Student: The target is an acyl carrier protein from Actinomycetes.

Target sequence: MGGTLARLLADVAHVDEVPLDSHFFHDLGADSLVMAHFCARVRKRPDLPSVSMRDIYRHPTIRDLTAA

Starting minibinder: NNKSEEEKEKEELVEIAEDLLEEAMELVEELMKDKKGGEEDEKIIKQAKGFVHTVIRYIEYILDIIPNEKKRKKLKKKLKKLKHLFKELKKIQN

Predicted complex (target, then binder):
């Protein structure tokens, strides 16, 4: 689960990989538009649980998102 | 009715714009329903105001470059809804 989310975010953010403990905004350097695009891509994947922008702000790493 | 690569790219940008607009609308609607005075909620509301403002500006840019009038009108209608929700979000004190 977390690995698939991390690979999808890496694709959206145009980086080679996203470590599970990397803070989306502070470490990865993503902005809210990148993260909203990520949320939309996850929503279109039937094999993944939906992730909202509220989830992103409350749980700003892949590890935190998957624990929630 | 062969589409140029440029037309395909613009269609993709419109789809992304619609996705971003939907994410913004859902966030505002969620925050308005769960309007409580917690410190955590106040920080998220401030972040949401910035995000929604940025999405509005992005959609306005996309509207300027869409050649398809039908798609432009559809996106403009959705943008009006988001702007209304944004006005309501701004009434929530941060």
């Amino acid at each position: 689960m977390g690995g698939t989310l991390a690979r999808l975010l890496a694709d959206v953010a145009h980086v080679d990989e996203v470590p599970l403990d990397s803070h989306f905004f502070h470490d990865l350097g993503a902005d809210s538009l990148v993260m909203a695009h990520f949320c939309a891509r996850v929503r279109k994947r039937p094999d993944l649980p939906s992730v909202s922008m509220r989830d992103i702000y409350r749980h700003p790493t892949i590890r935190d998102l998957t624990a929630a | 009715n062969n589409k140029s690569e440029e037309e395909k790219e613009k269609e993709e940008l419109v789809e992304i714009a619609e996705d971003l607009l939907e994410e913004a609308m859902e966030l505002v609607e969620e925050l308005m329903k769960d309007k409580k005075g917690g410190e955590e909620d106040e920080k998220i509301i401030k972040q949401a105001k910035g995000f929604v403002h940025t999405v509005i500006r992005y959609i306005e840019y996309i509207l300027d470059i869409i050649p398809n009038e039908k798609k432009r009108k559809k996106l403009k209608k959705k943008l009006k809804k988001l702007k209304h929700l944004f006005k309501e979000l701004k009434k929530i004190q941060n």

Tutor: Every structure and binding outcome here is computed, and none is measured by experiment.

Student: What does K8R do in the binder's first helix?

Tutor: Predicted binding is essentially unchanged. Neither lysine nor arginine makes a lasting contact with the target here, so the starting design remains the incumbent, the best so far.

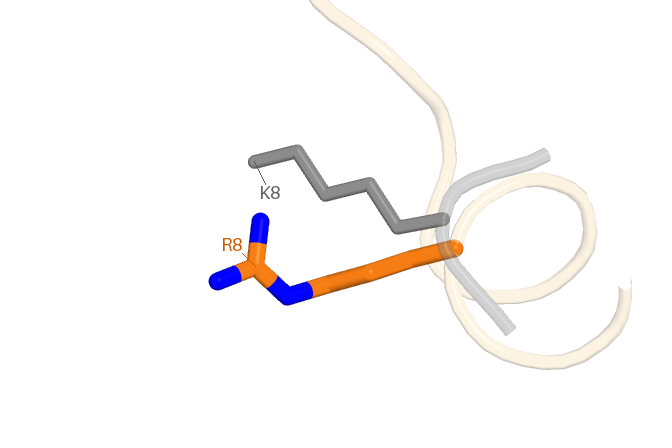
K8R, with the old side chain in gray and the new in orange; target residues, blue in close-ups, are too distant to appear. Throughout, dashed lines are the polar contacts of just the one model drawn; some don't hold up in repeat predictions, and the text doesn't count them.

Student: What about E23D, further along that helix?

Tutor: It brings a large predicted loss and is dropped. Binder E23 lies against target C39 and A40 and forms a salt bridge with target R43. Aspartate, one methylene shorter, keeps the bridge but loses the packing, and binder L20 leaves target H37. New contacts elsewhere, including a bridge from binder D19 to R43, do not compensate, which suggests that reach matters as well as charge.

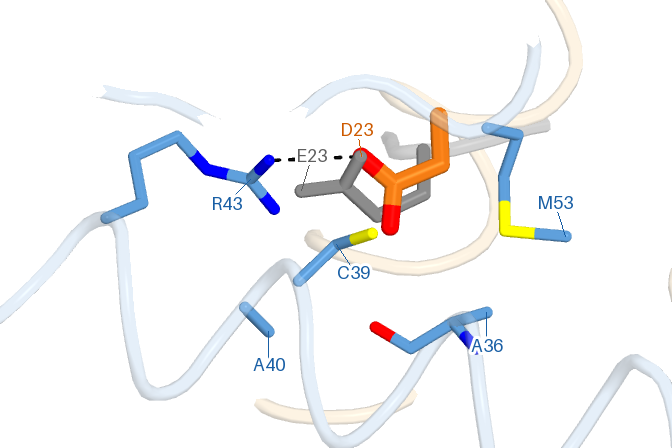
E23D with target A36, C39, A40, R43 and M53.

Student: And T54A, in the second helix?

Tutor: The modelled interface improves. Alanine touches target L33 just as threonine did, and binder E23 now also rests on target A36. A smaller side chain may let the surfaces settle together more comfortably. This variant becomes the incumbent.

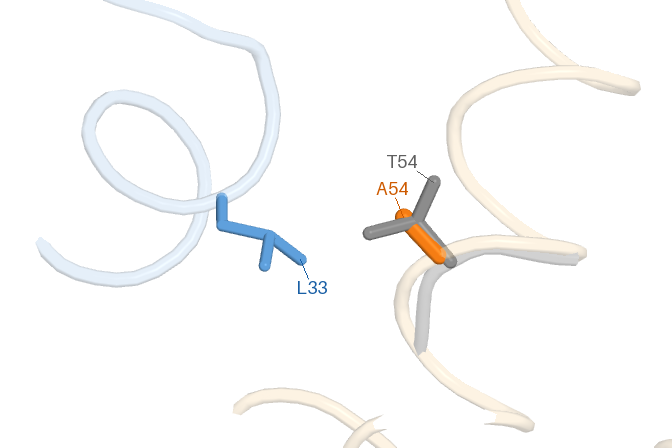
T54A beside target L33.

Student: With A54 in place, how does E23Q fare?

Tutor: It is expected to reduce affinity, so E23 stays. Glutamine touches target A36 and hydrogen-bonds to its backbone, but gives up the R43 salt bridge and the packing on C39 and A40. Binder D19 switches from target K44 to R43, while binder L20 and L27 lose target H37 and M53 respectively. Glutamate's length without its charge seems insufficient.

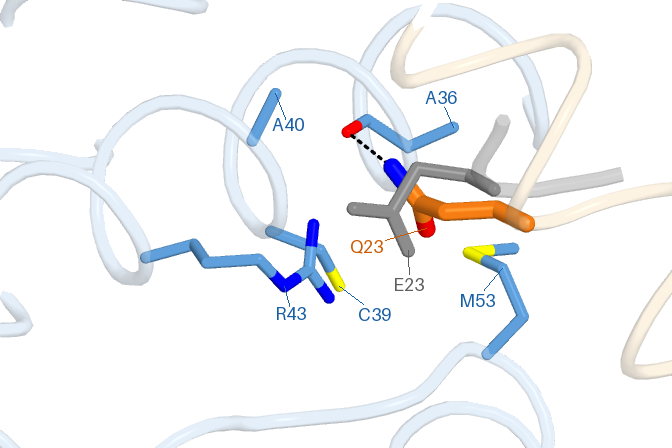
E23Q with target A36, C39, A40, R43 and M53.

Student: What happens with E26K?

Tutor: Predicted binding holds steady, and the incumbent stands. Binder E26, in the first helix, forms a salt bridge with target R43, whereas lysine puts a like charge next to it. That the reversal is tolerated suggests this bridge contributes little, though added packing by binder L20 and D34 could offset a cost.

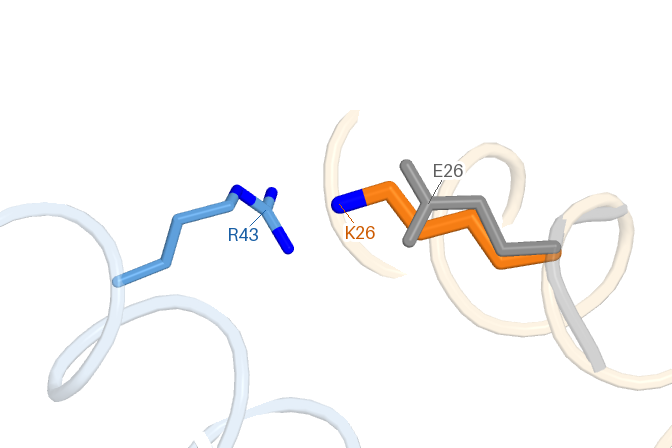
E26K beside target R43.

Student: How does E23D behave in the A54 background?

Tutor: The modelled interface deteriorates sharply, and the mutation is again discarded. Aspartate still pairs with target R43 but no longer lies against A36, C39 or A40. This supports the idea that the bridge alone is not enough.

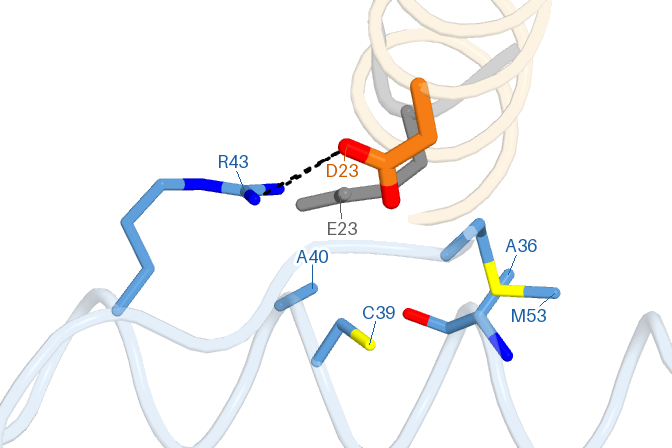
E23D in the A54 background, with target A36, C39, A40, R43 and M53.

Student: What does F51H do?

Tutor: This variant is expected to be a much weaker binder, so F51 is retained. From the second helix, the phenyl ring covers target S32, L33, A36 and M53. Histidine adds a hydrogen bond to S32 but loses A36, while binder E23 shifts from target A40 toward M53. A smaller, polar ring probably suits this largely nonpolar patch poorly, even with new hydrogen bonds.

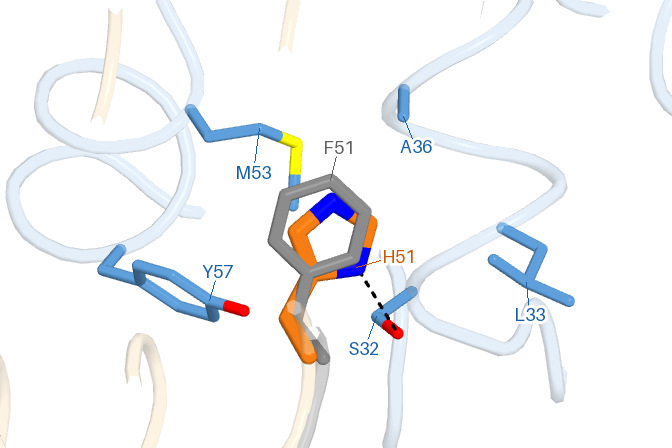
F51H with target S32, L33, A36, M53 and Y57.

Student: What about E26I?

Tutor: That gives a predicted gain. Isoleucine replaces the salt bridge to target R43 with packing against the same residue. Arginine has a hydrocarbon stem as well as a charged tip, so a nonpolar neighbour can plausibly suit it. Binder E30 also trades its salt bridge with target R54 for a hydrogen bond to target S52, which may contribute. The incumbent now carries T54A+E26I.

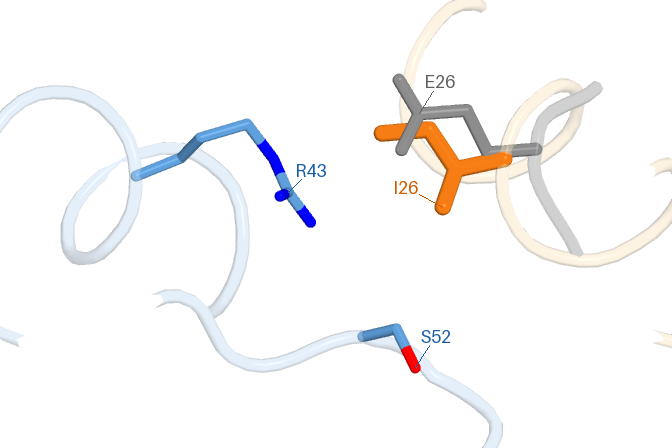
E26I with target R43 and S52.

Student: And A54P?

Tutor: Predicted binding is weaker, and the binder keeps A54. Proline only grazes target L33, and binder I16 and L20 both lose target H37. Proline cannot donate the backbone hydrogen bond a helix needs, so a distortion may be spreading across the interface.

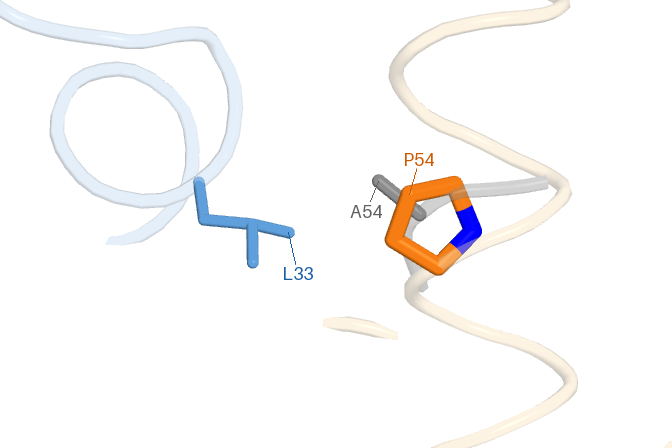
A54P beside target L33.

Student: How does A54G compare?

Tutor: Expected affinity stays about level with the incumbent's, and A54 remains. Glycine has hardly any contact with target L33, so alanine's packing there appears dispensable. Its advantage over threonine may come mostly from taking up less room.

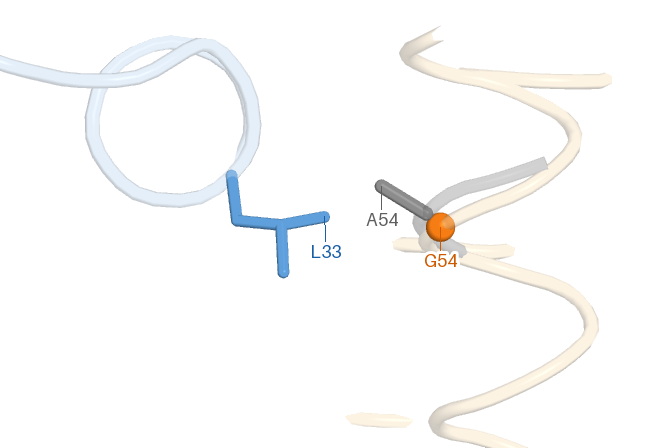
A54G beside target L33.

Student: What comes of E23Y?

Tutor: The predicted loss is large, and the variant is set aside. In the incumbent, binder E23 lies against target A36, C39 and A40, hydrogen-bonds to the A40 backbone and pairs with R43. With tyrosine, the model finds no reliable placement, so its contacts cannot be described. A bulky, uncharged ring presumably cannot do glutamate's job.

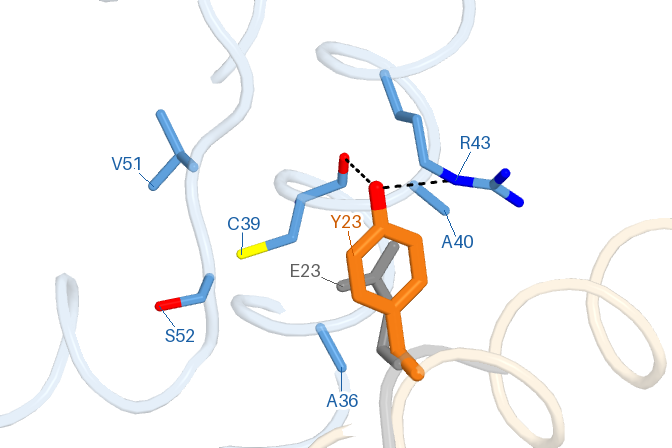
E23Y with target A36, C39, A40, R43, V51 and S52.

Student: What about Q47Y, in the second helix?

Tutor: The modelled interface is neither better nor worse. Glutamine and tyrosine both lean on target Y57, and the extra ring offers no evident advantage. The incumbent keeps Q47.

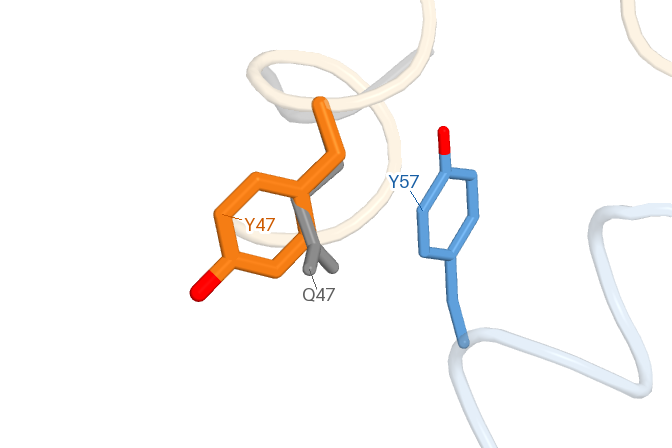
Q47Y beside target Y57.

Student: And D34H, toward the end of the first helix?

Tutor: No real change in affinity is expected, so it is not adopted. Binder D34 touches target R54 and forms a salt bridge with it, while histidine merely brushes it. The bridge may be worth little because water competes well for exposed charges.

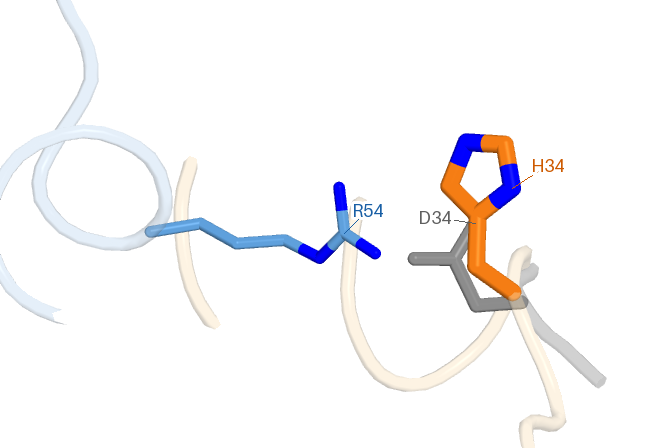
D34H beside target R54.

Student: How does Q47M fare?

Tutor: Predicted binding is much the same, and Q47 stays. Methionine also rests on target Y57, and binder I16 loses target H37 without an apparent net cost. Polar, aromatic and nonpolar side chains all seem acceptable at binder position 47.

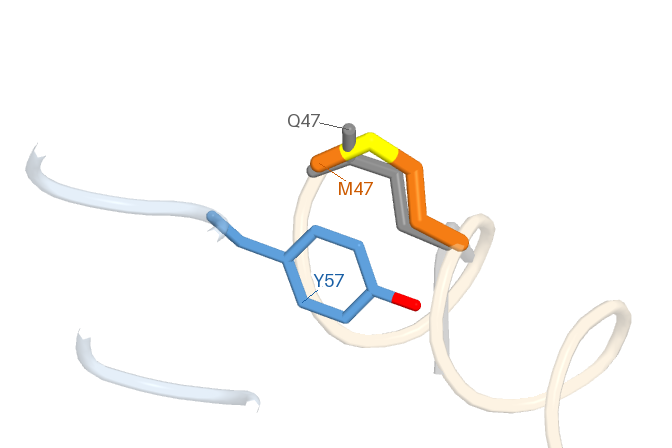
Q47M beside target Y57.

Student: What does D34Q do?

Tutor: There is no clear predicted gain or loss. Glutamine keeps the packing on target R54 without the salt bridge, further evidence that a negative charge is optional here. The incumbent is unchanged.

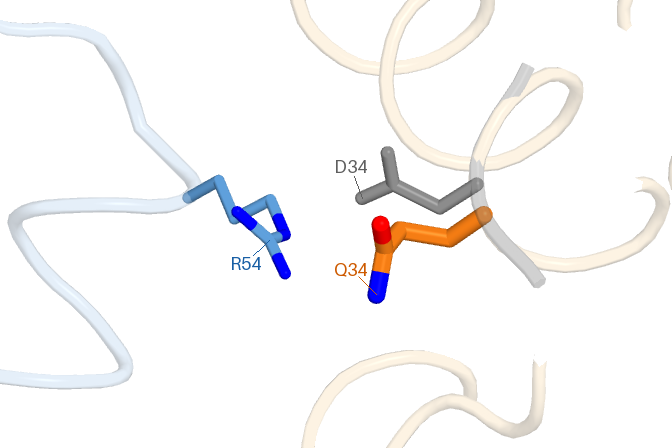
D34Q beside target R54.

Student: What about A48V, in the second helix?

Tutor: This variant is expected to bind about as well as the incumbent and is not carried forward. Alanine scarcely reaches target Y57, whereas valine sits against it. The contacts do not explain why that extra packing brings no benefit.

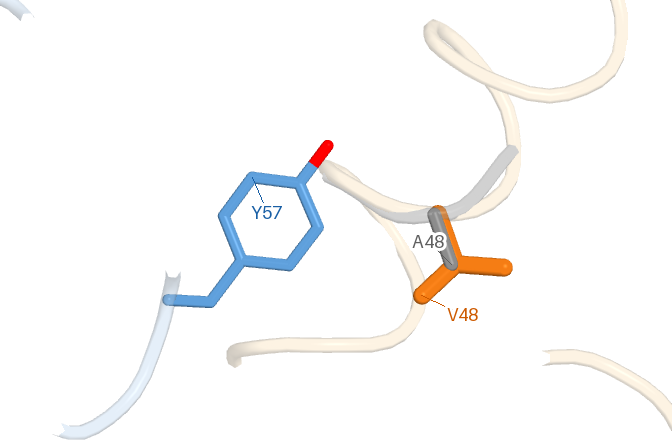
A48V beside target Y57.

Student: And V55T, further along that helix?

Tutor: The modelled interface is as good as before, and V55 remains. Valine and threonine have similar shapes and both only skim target L33, so exchanging a methyl for a hydroxyl probably matters little.

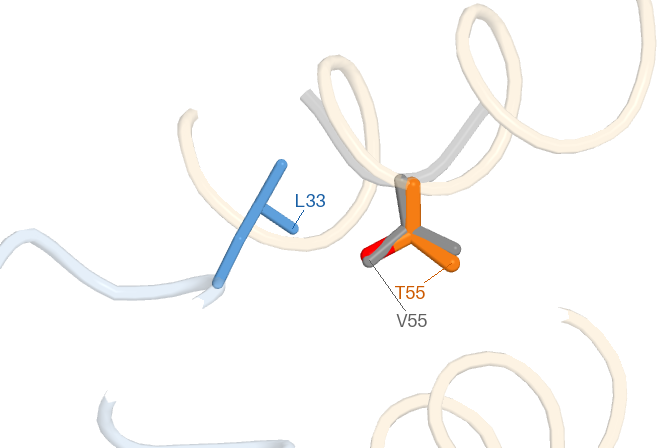
V55T beside target L33.

Student: What happens with E30Q, in the first helix?

Tutor: It is expected to enhance affinity, and it joins the incumbent. Binder E30 hydrogen-bonds to target S52, having lost its bridge to target R54 when I26 arrived. Glutamine keeps the hydrogen bond and adds packing on R54. A neutral amide may fit better because it is cheaper to shield from water than an unpaired charge.

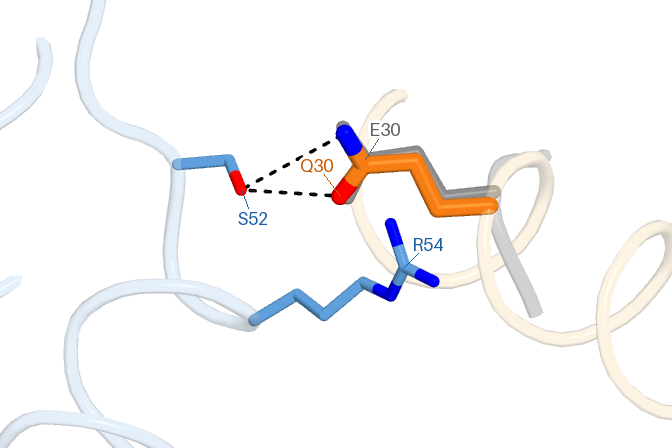
E30Q with target S52 and R54.

Student: Which design is best overall?

Tutor: The one carrying T54A+E26I+E30Q. Its predicted binding is much stronger than the starting design's, and its interface is modelled with confidence.

Final sequence: NNKSEEEKEKEELVEIAEDLLEEAMILVEQLMKDKKGGEEDEKIIKQAKGFVHAVIRYIEYILDIIPNEKKRKKLKKKLKKLKHLFKELKKIQN

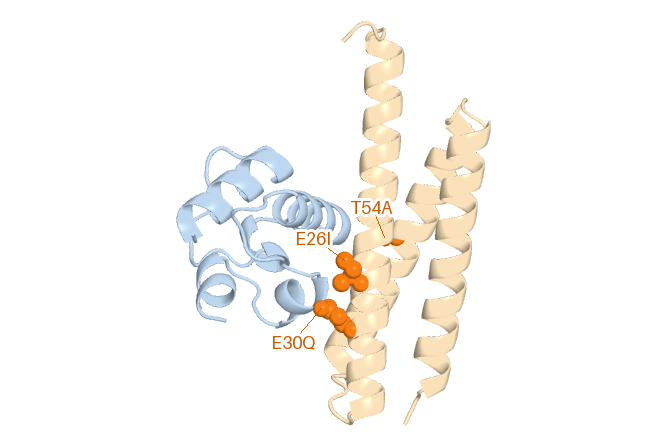
The whole final complex, with the target in pale blue, the binder in pale orange and the side chains that differ from the start as orange spheres.

Student: What does this target want from a binder?

Tutor: The predictions favor two helices with E23 and F51 as anchors. At binder position 23, glutamate supplies both the reach to lie along target A36, C39 and A40 and the charge to pair with R43. At position 51, they favor phenylalanine's nonpolar ring over target S32, L33, A36 and M53.

Around these anchors, they favor a small residue at binder position 54 facing target L33, nonpolar isoleucine at 26 against target R43, and neutral glutamine at 30 meeting target S52 and R54. Binder I16, L20, L27 and I44 add nonpolar packing, and D19 pairs with target K44, although no variant tests these positions. Binder positions 8, 34, 47, 48 and 55 tolerate the mutations tried.

The predictions argue against shortening, neutralizing or enlarging E23, putting histidine at 51, or putting proline at 54. They also caution against assuming that every target arginine needs an acidic partner: the bridge from E23 appears important, while those from binder positions 26 and 34 can go with no predicted loss.